# Reading a nanobody interface with a plasmid stabilization protein

The target is a bacterial plasmid stabilization protein: MTQKYEMRSLVLTPKFKRAFRKFVKRNAVLQKRIEDTLQQMEADVFAPNLGTHKLSGKLDGLQSCSCGYDCRIVFSIEQDTESDDEVIVLLDIGTHDEVY

The starting binder is a nanobody (VHH): EVQLVESGGGLVQPGGSLRLSCAASRFALEYYVAYWVRQAPGKGLEWVSEIRPLTRTTKYPDSVKGRFTISRDNAKNTLYLQMNSLRPEDTAVYYCAANERPPRRVFLGYFDYRGQGTLVTVSS

Here is the predicted structure of the unmutated complex.
Amino acid sequence: MTQKYEMRSLVLTPKFKRAFRKFVKRNAVLQKRIEDTLQQMEADVFAPNLGTHKLSGKLDGLQSCSCGYDCRIVFSIEQDTESDDEVIVLLDIGTHDEVY
Amino acid sequence: EVQLVESGGGLVQPGGSLRLSCAASRFALEYYVAYWVRQAPGKGLEWVSEIRPLTRTTKYPDSVKGRFTISRDNAKNTLYLQMNSLRPEDTAVYYCAANERPPRRVFLGYFDYRGQGTLVTVSS
Repeated sequence: MTQKYEMRSLVLTPKFKRAFRKFVKRNAVLQKRIEDTLQQMEADVFAPNLGTHKLSGKLDGLQSCSCGYDCRIVFSIEQDTESDDEVIVLLDIGTHDEVY
Repeated sequence: EVQLVESGGGLVQPGGSLRLSCAASRFALEYYVAYWVRQAPGKGLEWVSEIRPLTRTTKYPDSVKGRFTISRDNAKNTLYLQMNSLRPEDTAVYYCAANERPPRRVFLGYFDYRGQGTLVTVSS
């Protein structure tokens, strides 16, 4: 398997922005942890520590990764219509119960 | 209505340093890809630095790498460009800019927001 070298850009959906603000509230430590996770996703979304996996059922076609204890980010990987690059479309963030 | 306002330009000697600021209003800069771009007299627009939304990921062209540092203060909704080891060829009007989505890789001239610019002159 060829190791991915390039970084993928993040695309933030309106739902993700609202969920992010609600989930982090005023918790600076949590916010930093999530921002660090997003940076790791840019570098390699399939890195083992992220625990990235495909979702099924109502969320079929989407993926999720861990942002720490009871923290999940729901996303899709899509081709950029204007380039050969993939982008990570951030769709939702929250606890296990909130996102599933 | 003006949504990005640059400041901090001026005259500086070669080898000097300058820090540019860009205050954003009416939108949260941290959710945008933010840029510094510049236009030297008689030349086209040149990308100078980029910072990704929410993360600390930055990018620079070789012409400024190691000398310029982009940063973002989310609490102040402000973008900065620290310019060190300035050279006469850095003389330009510097603009901050922002896009909600990554721009097409061949089009640096279109931005959702771009400020009015601040002049940096590097001359002895």

The site includes a hydrophobic patch around target Leu12 and Leu38, with basic Lys17 and Arg21 on one helix and acidic Glu42 on another. The target also offers a strand carrying Val11 and an acidic loop carrying Glu82 and Asp85. Residues are numbered sequentially along each chain, without an antibody numbering scheme.

All the structures and binding outcomes here come from computational prediction, not measurement. Each candidate is made from, and compared with, the best nanobody so far, called the parent sequence.

## CDR1 and CDR3, from the basic helix to the acidic loop

What happens when Y31L in CDR1 is combined with P103T in CDR3? Predicted affinity is much higher, and this becomes the parent sequence. Tyr31 lies against target Leu12, Lys17 and Arg21, while leucine exchanges the arginine for hydrophobic Phe20. Thr103 hydrogen bonds to target Glu82, where proline had no lasting contact, and binder Arg104 and Arg105 gain contacts with the acidic loop. Either mutation, or both, could be responsible.

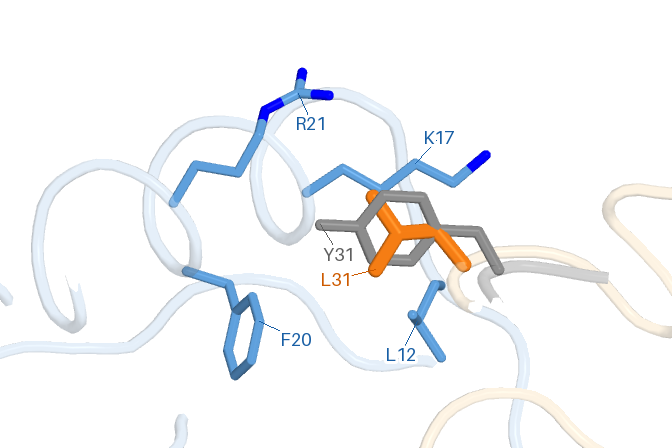
Y31L is shown near target Leu12, Lys17, Phe20 and Arg21, with the old side chain gray, the new one orange and target residues blue. Only one of the repeated predictions is pictured each time, with dashes for its possible hydrogen bonds; the text goes by what most predictions agree on, which may be fewer bonds.

How does E100W in CDR3 fare? It is predicted to be severely damaging. Glu100 forms a salt bridge with target Lys17, and with tryptophan the nanobody cannot be placed reliably. Lost charge, added bulk or both may be the cause.

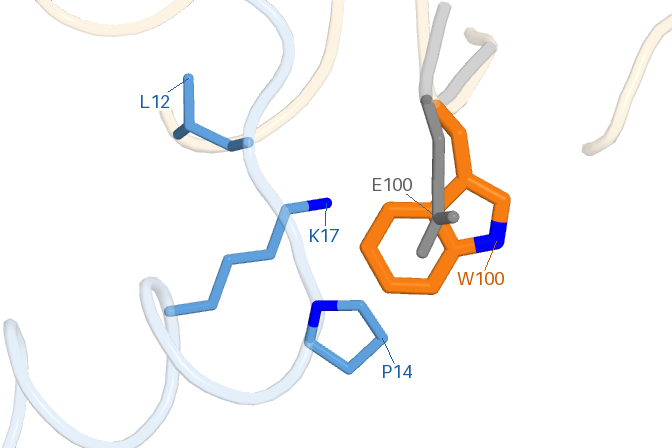
E100W is shown with target Leu12, Pro14 and Lys17.

What about the next position, with R101Y? Predicted affinity is lower. Both side chains rest on target Val11, but contacts shift elsewhere. Binder Leu31 gains a backbone hydrogen bond to target Lys17 and leaves Leu12, while binder Arg52 loses its packing against target Ser9 and its salt bridge to Glu42. The cost therefore seems indirect.

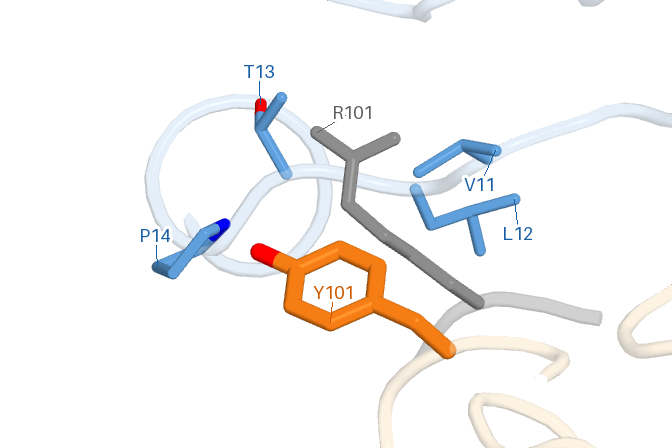
R101Y appears beside target Val11 through Pro14.

And the same exchange further along, R105Y? The predicted effect is strongly negative. Arg105 lies against target Glu82, whereas tyrosine hydrogen bonds to that residue's backbone. A positive charge probably suits this acidic loop better than a neutral ring does.

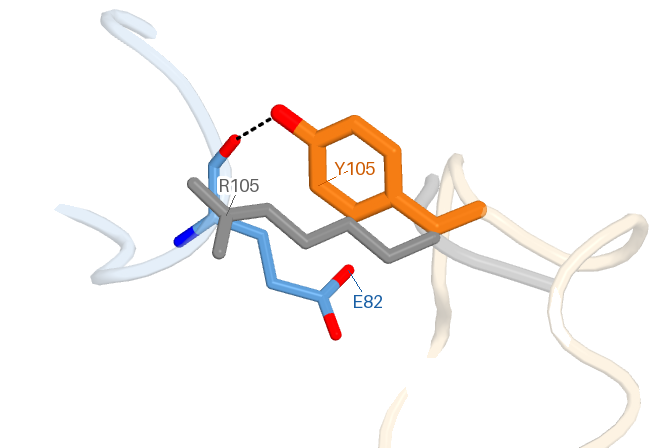
R105Y is shown with target Glu82.

## Around the helices and loops

What follows from pairing E30S in CDR1 with R52N in CDR2? Predicted affinity falls. Ser30 removes a negative charge near target Glu35 but finds no steady partner. Arg52 touches target Ser9 and forms a salt bridge with Glu42, while asparagine only touches and hydrogen bonds to Glu42. Binder Arg56 and Thr57 gain hydrogen bonds to target Gln39, but binder Arg104 loses its salt bridge to target Asp85. The two mutations' effects cannot be separated.

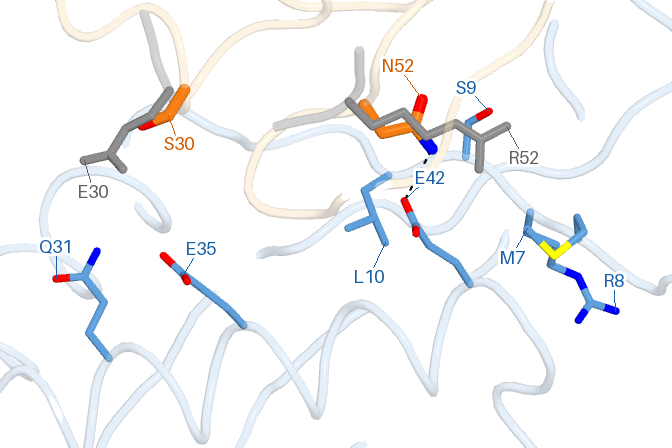
R52N and E30S appear with target residues including Ser9, Glu35 and Glu42.

What does T57Y do in CDR2? It is predicted to be very damaging. Threonine's hydrogen bond to target Glu42 gives way to a ring resting on target Met7, apparently a poor substitute for a hydroxyl placed beside a carboxylate.

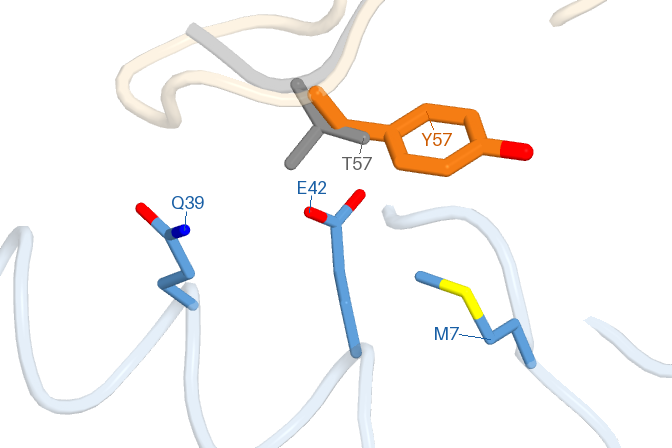
T57Y is shown with target Met7, Gln39 and Glu42.

How does the interface respond to L31E? Predicted affinity is far lower. Leucine sits against target Leu12, Lys17 and Phe20, and the glutamate candidate has no dependable binding geometry. Despite the nearby lysine, burying a charge among hydrophobic side chains is likely costly.

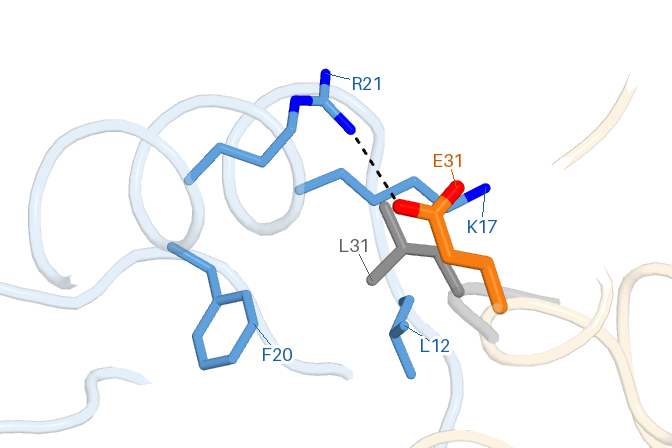
L31E appears among target Leu12, Lys17, Phe20 and Arg21.

Back in CDR3, what comes of R104T? It is predicted to be tolerated, with essentially no change, and is not carried forward. Threonine keeps the backbone hydrogen bond to target Glu82 but gives up the salt bridge to Asp85. A new bridge from binder Arg101 to target Asp80 may compensate, although binder Arg56 also comes near the like charge of target Lys32.

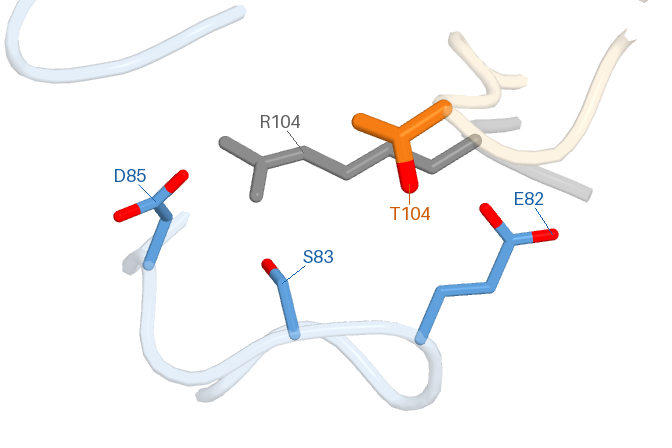
R104T is shown with target Glu82, Ser83 and Asp85.

What if CDR2 carries L54R? The predicted effect is sharply negative. Leu54 nestles against target Leu12, Phe20 and Leu38, and with arginine no convincing complex emerges. This hydrophobic patch probably cannot accommodate a long, charged side chain.

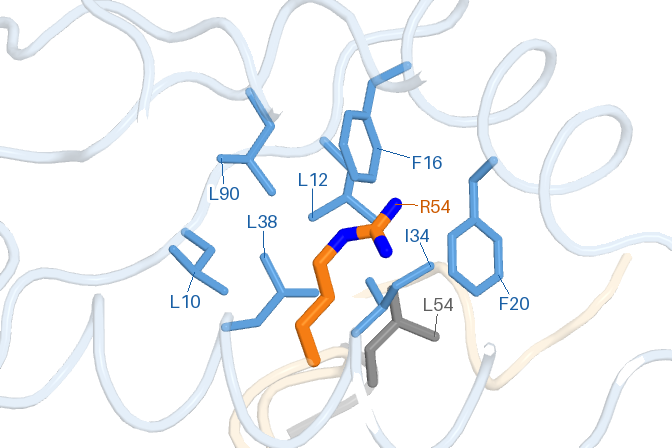
L54R is laid onto the parent's pose, among target residues including Leu12, Phe20 and Leu38.

Where does A28E in CDR1 leave us? Predicted affinity is higher, and the mutation joins the parent sequence. Alanine makes no lasting contact, whereas glutamate forms a salt bridge with target Arg21, as binder Glu30 now does too. The gain plausibly comes from matching this basic helix with acidic partners.

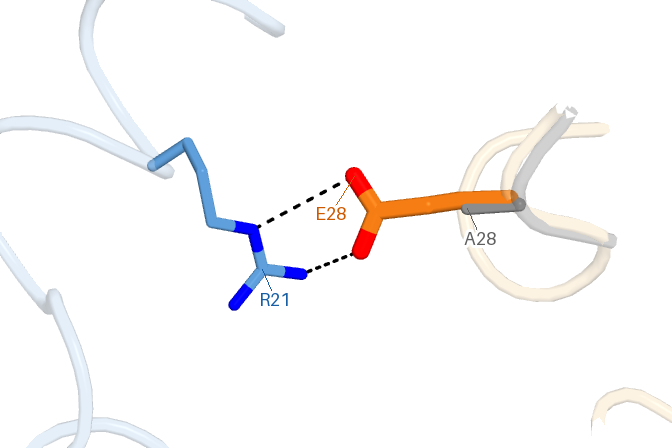
A28E is shown with target Arg21.

## CDR3 and its surroundings

How does a candidate with E100Y compare? Its predicted affinity is much lower. Tyrosine spreads across target Val11, Leu12, Thr13 and Pro14, but the salt bridge to Lys17 is gone. Together with the tryptophan result, this suggests that the charge pair is worth more than aromatic surface.

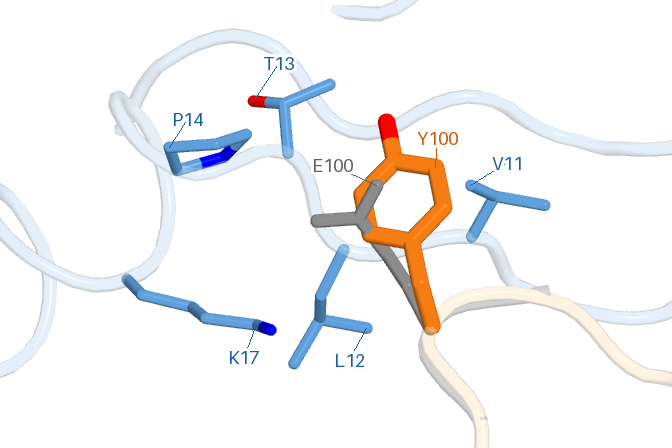
E100Y appears with target Val11 through Pro14 and Lys17.

What results when L31E comes with T103M? The pair is predicted to be highly damaging. In the parent sequence, Leu31 meets the hydrophobic patch and Thr103 bonds to target Glu82, but this candidate's placement is too uncertain to assign contacts. L31E alone already carries a large penalty, so we learn little about methionine.

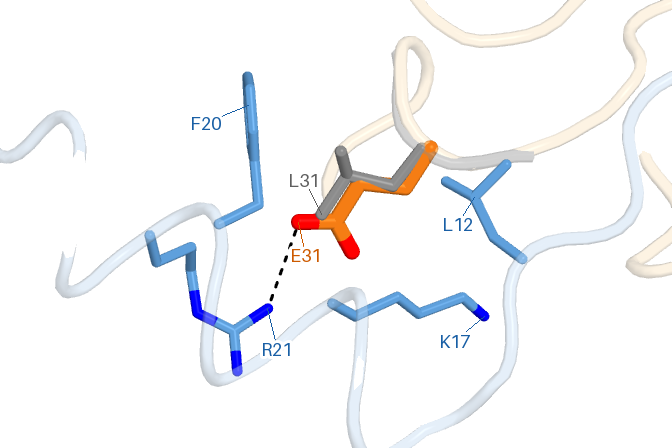
L31E is shown with target Leu12, Lys17, Phe20 and Arg21.

What is the effect of F107Y? Predicted affinity is about the same, and the parent sequence keeps phenylalanine. Neither ring is in steady contact with the target, so the added hydroxyl presumably has little to gain or disturb.

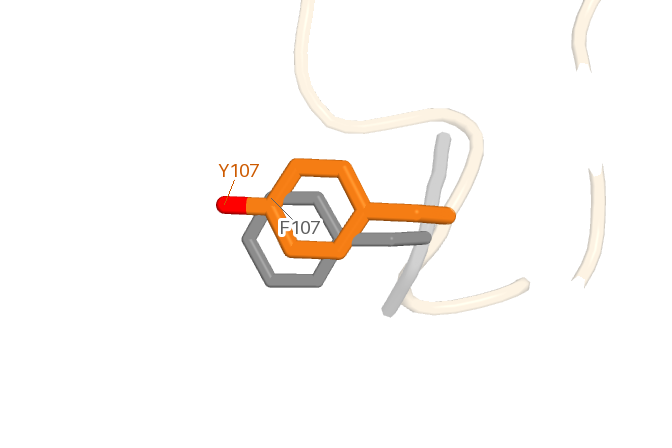
F107Y is shown with no target residue near enough to draw.

## CDR2 and the middle of CDR3

What should we expect of L54V? The predicted effect is negative. Valine retains target Phe20 and Leu38 and touches Glu35, but no longer reaches Leu12. It costs less than arginine, suggesting that hydrophobic character matters here and that leucine's length adds to it.

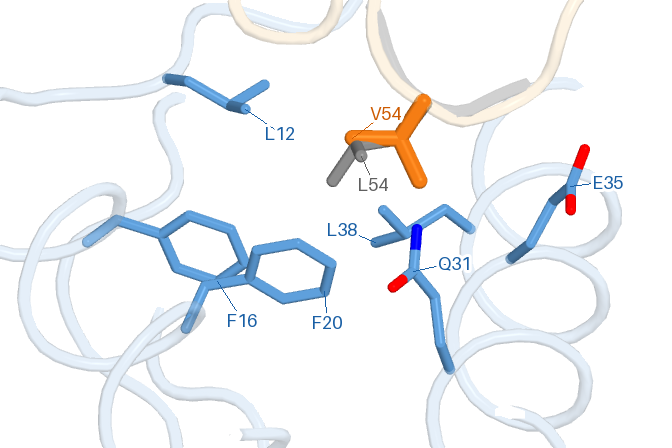
L54V appears with target residues including Leu12, Phe20, Glu35 and Leu38.

How about T103G? Predicted affinity drops. Glycine lacks threonine's hydrogen bond to target Glu82 and may also loosen the loop. This isolates a preference for threonine over glycine, though it does not tell us how much the earlier replacement of proline contributes.

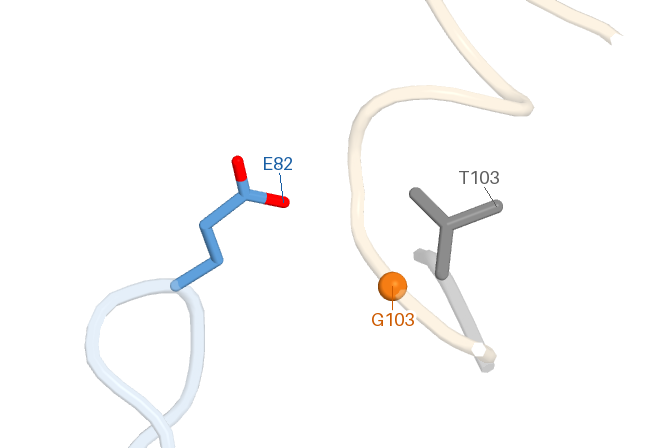
T103G is shown with target Glu82.

What do R52N and T55Y do together? Their predicted effect is strongly negative, and no reliable bound arrangement is found. In the parent sequence both positions engage target Glu42, and Thr55 also fits against target Leu38 and Gln39. Tyrosine might crowd that helix, but neither mutation is tested alone.

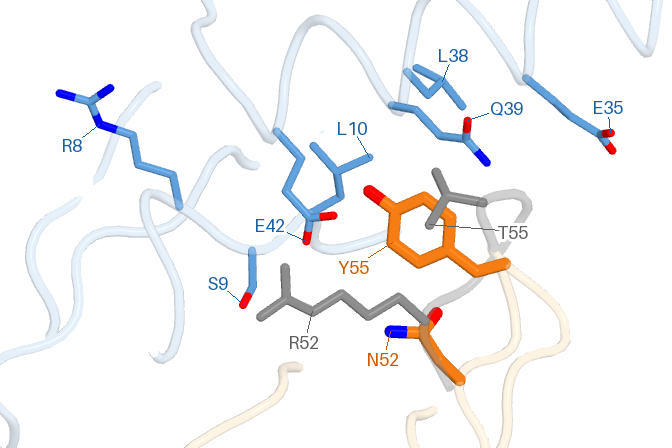
T55Y and R52N appear with target residues including Ser9, Leu38, Gln39 and Glu42.

How does P102I turn out? It is predicted to be very damaging. Isoleucine touches target Ser9 as proline does, while binder Arg52 loses its own contacts with that serine. These changes do not readily explain so large an effect, and proline's rigidity may help shape CDR3.

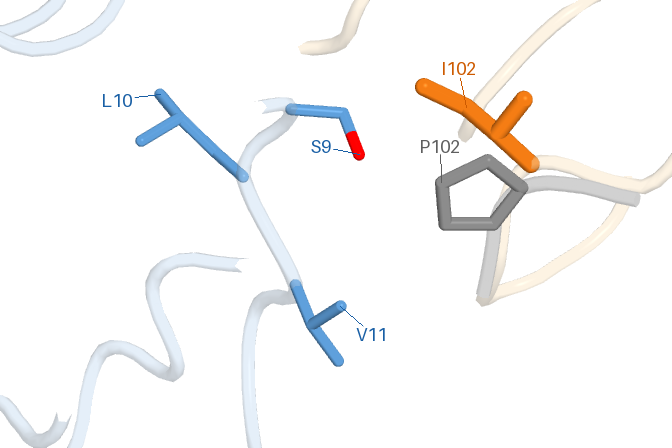
P102I is shown with target Ser9, Leu10 and Val11.

What happens with R52S? It is predicted to be advantageous and enters the parent sequence. Serine gives up arginine's contacts with target Ser9 and replaces the salt bridge to Glu42 with a hydrogen bond. Binder Glu28 now also rests against target Arg21, and binder Arg56 gains a backbone hydrogen bond to target Gln39 while nearing positively charged Lys32. A small side chain may let CDR2 settle better. Asparagine can also bond to Glu42, but it appears only alongside other mutations, preventing a direct comparison.

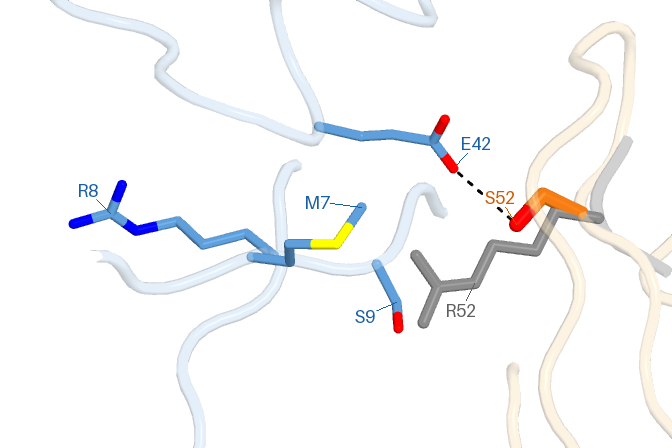
R52S appears with target Met7, Arg8, Ser9 and Glu42.

## The interface as a whole

The best candidate carries A28E, Y31L, R52S and P103T, and its predicted affinity is far higher than that of the starting nanobody.

Its sequence is: EVQLVESGGGLVQPGGSLRLSCAASRFELELYVAYWVRQAPGKGLEWVSEISPLTRTTKYPDSVKGRFTISRDNAKNTLYLQMNSLRPEDTAVYYCAANERPTRRVFLGYFDYRGQGTLVTVSS

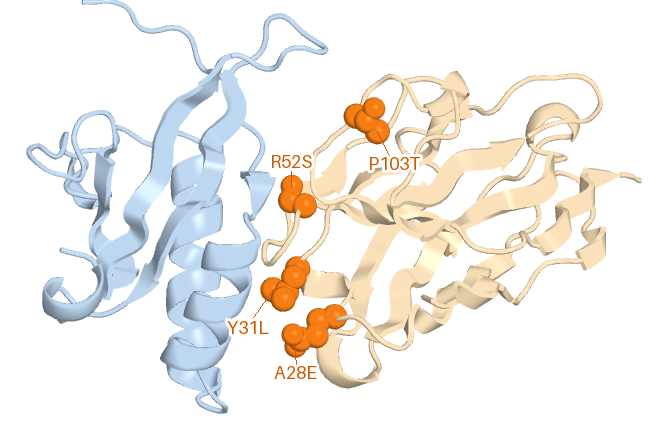
The final complex shows the target in pale blue and the binder in pale orange, with side chains that differ from the start as orange spheres.

The predictions favor a hydrophobic center, with leucines at binder positions 31 and 54 covering target Leu12, Phe20 and Leu38. Beside it they favor acidic side chains, with binder Glu28 and Glu30 facing target Arg21 and binder Glu100 facing target Lys17. Target Glu42 is best met by small hydroxyl-bearing residues, the binder's Ser52, Thr55 and Thr57.

In CDR3, the preferred arrangement keeps Arg101 and Pro102 along target Val11 and Ser9, with Thr103 and Arg105 at the acidic loop. Binder positions 104 and 107 tolerate the mutations tried. The predictions argue against putting charge into the hydrophobic center, shortening Leu54, replacing Pro102, or trading a well-placed polar contact for an aromatic ring.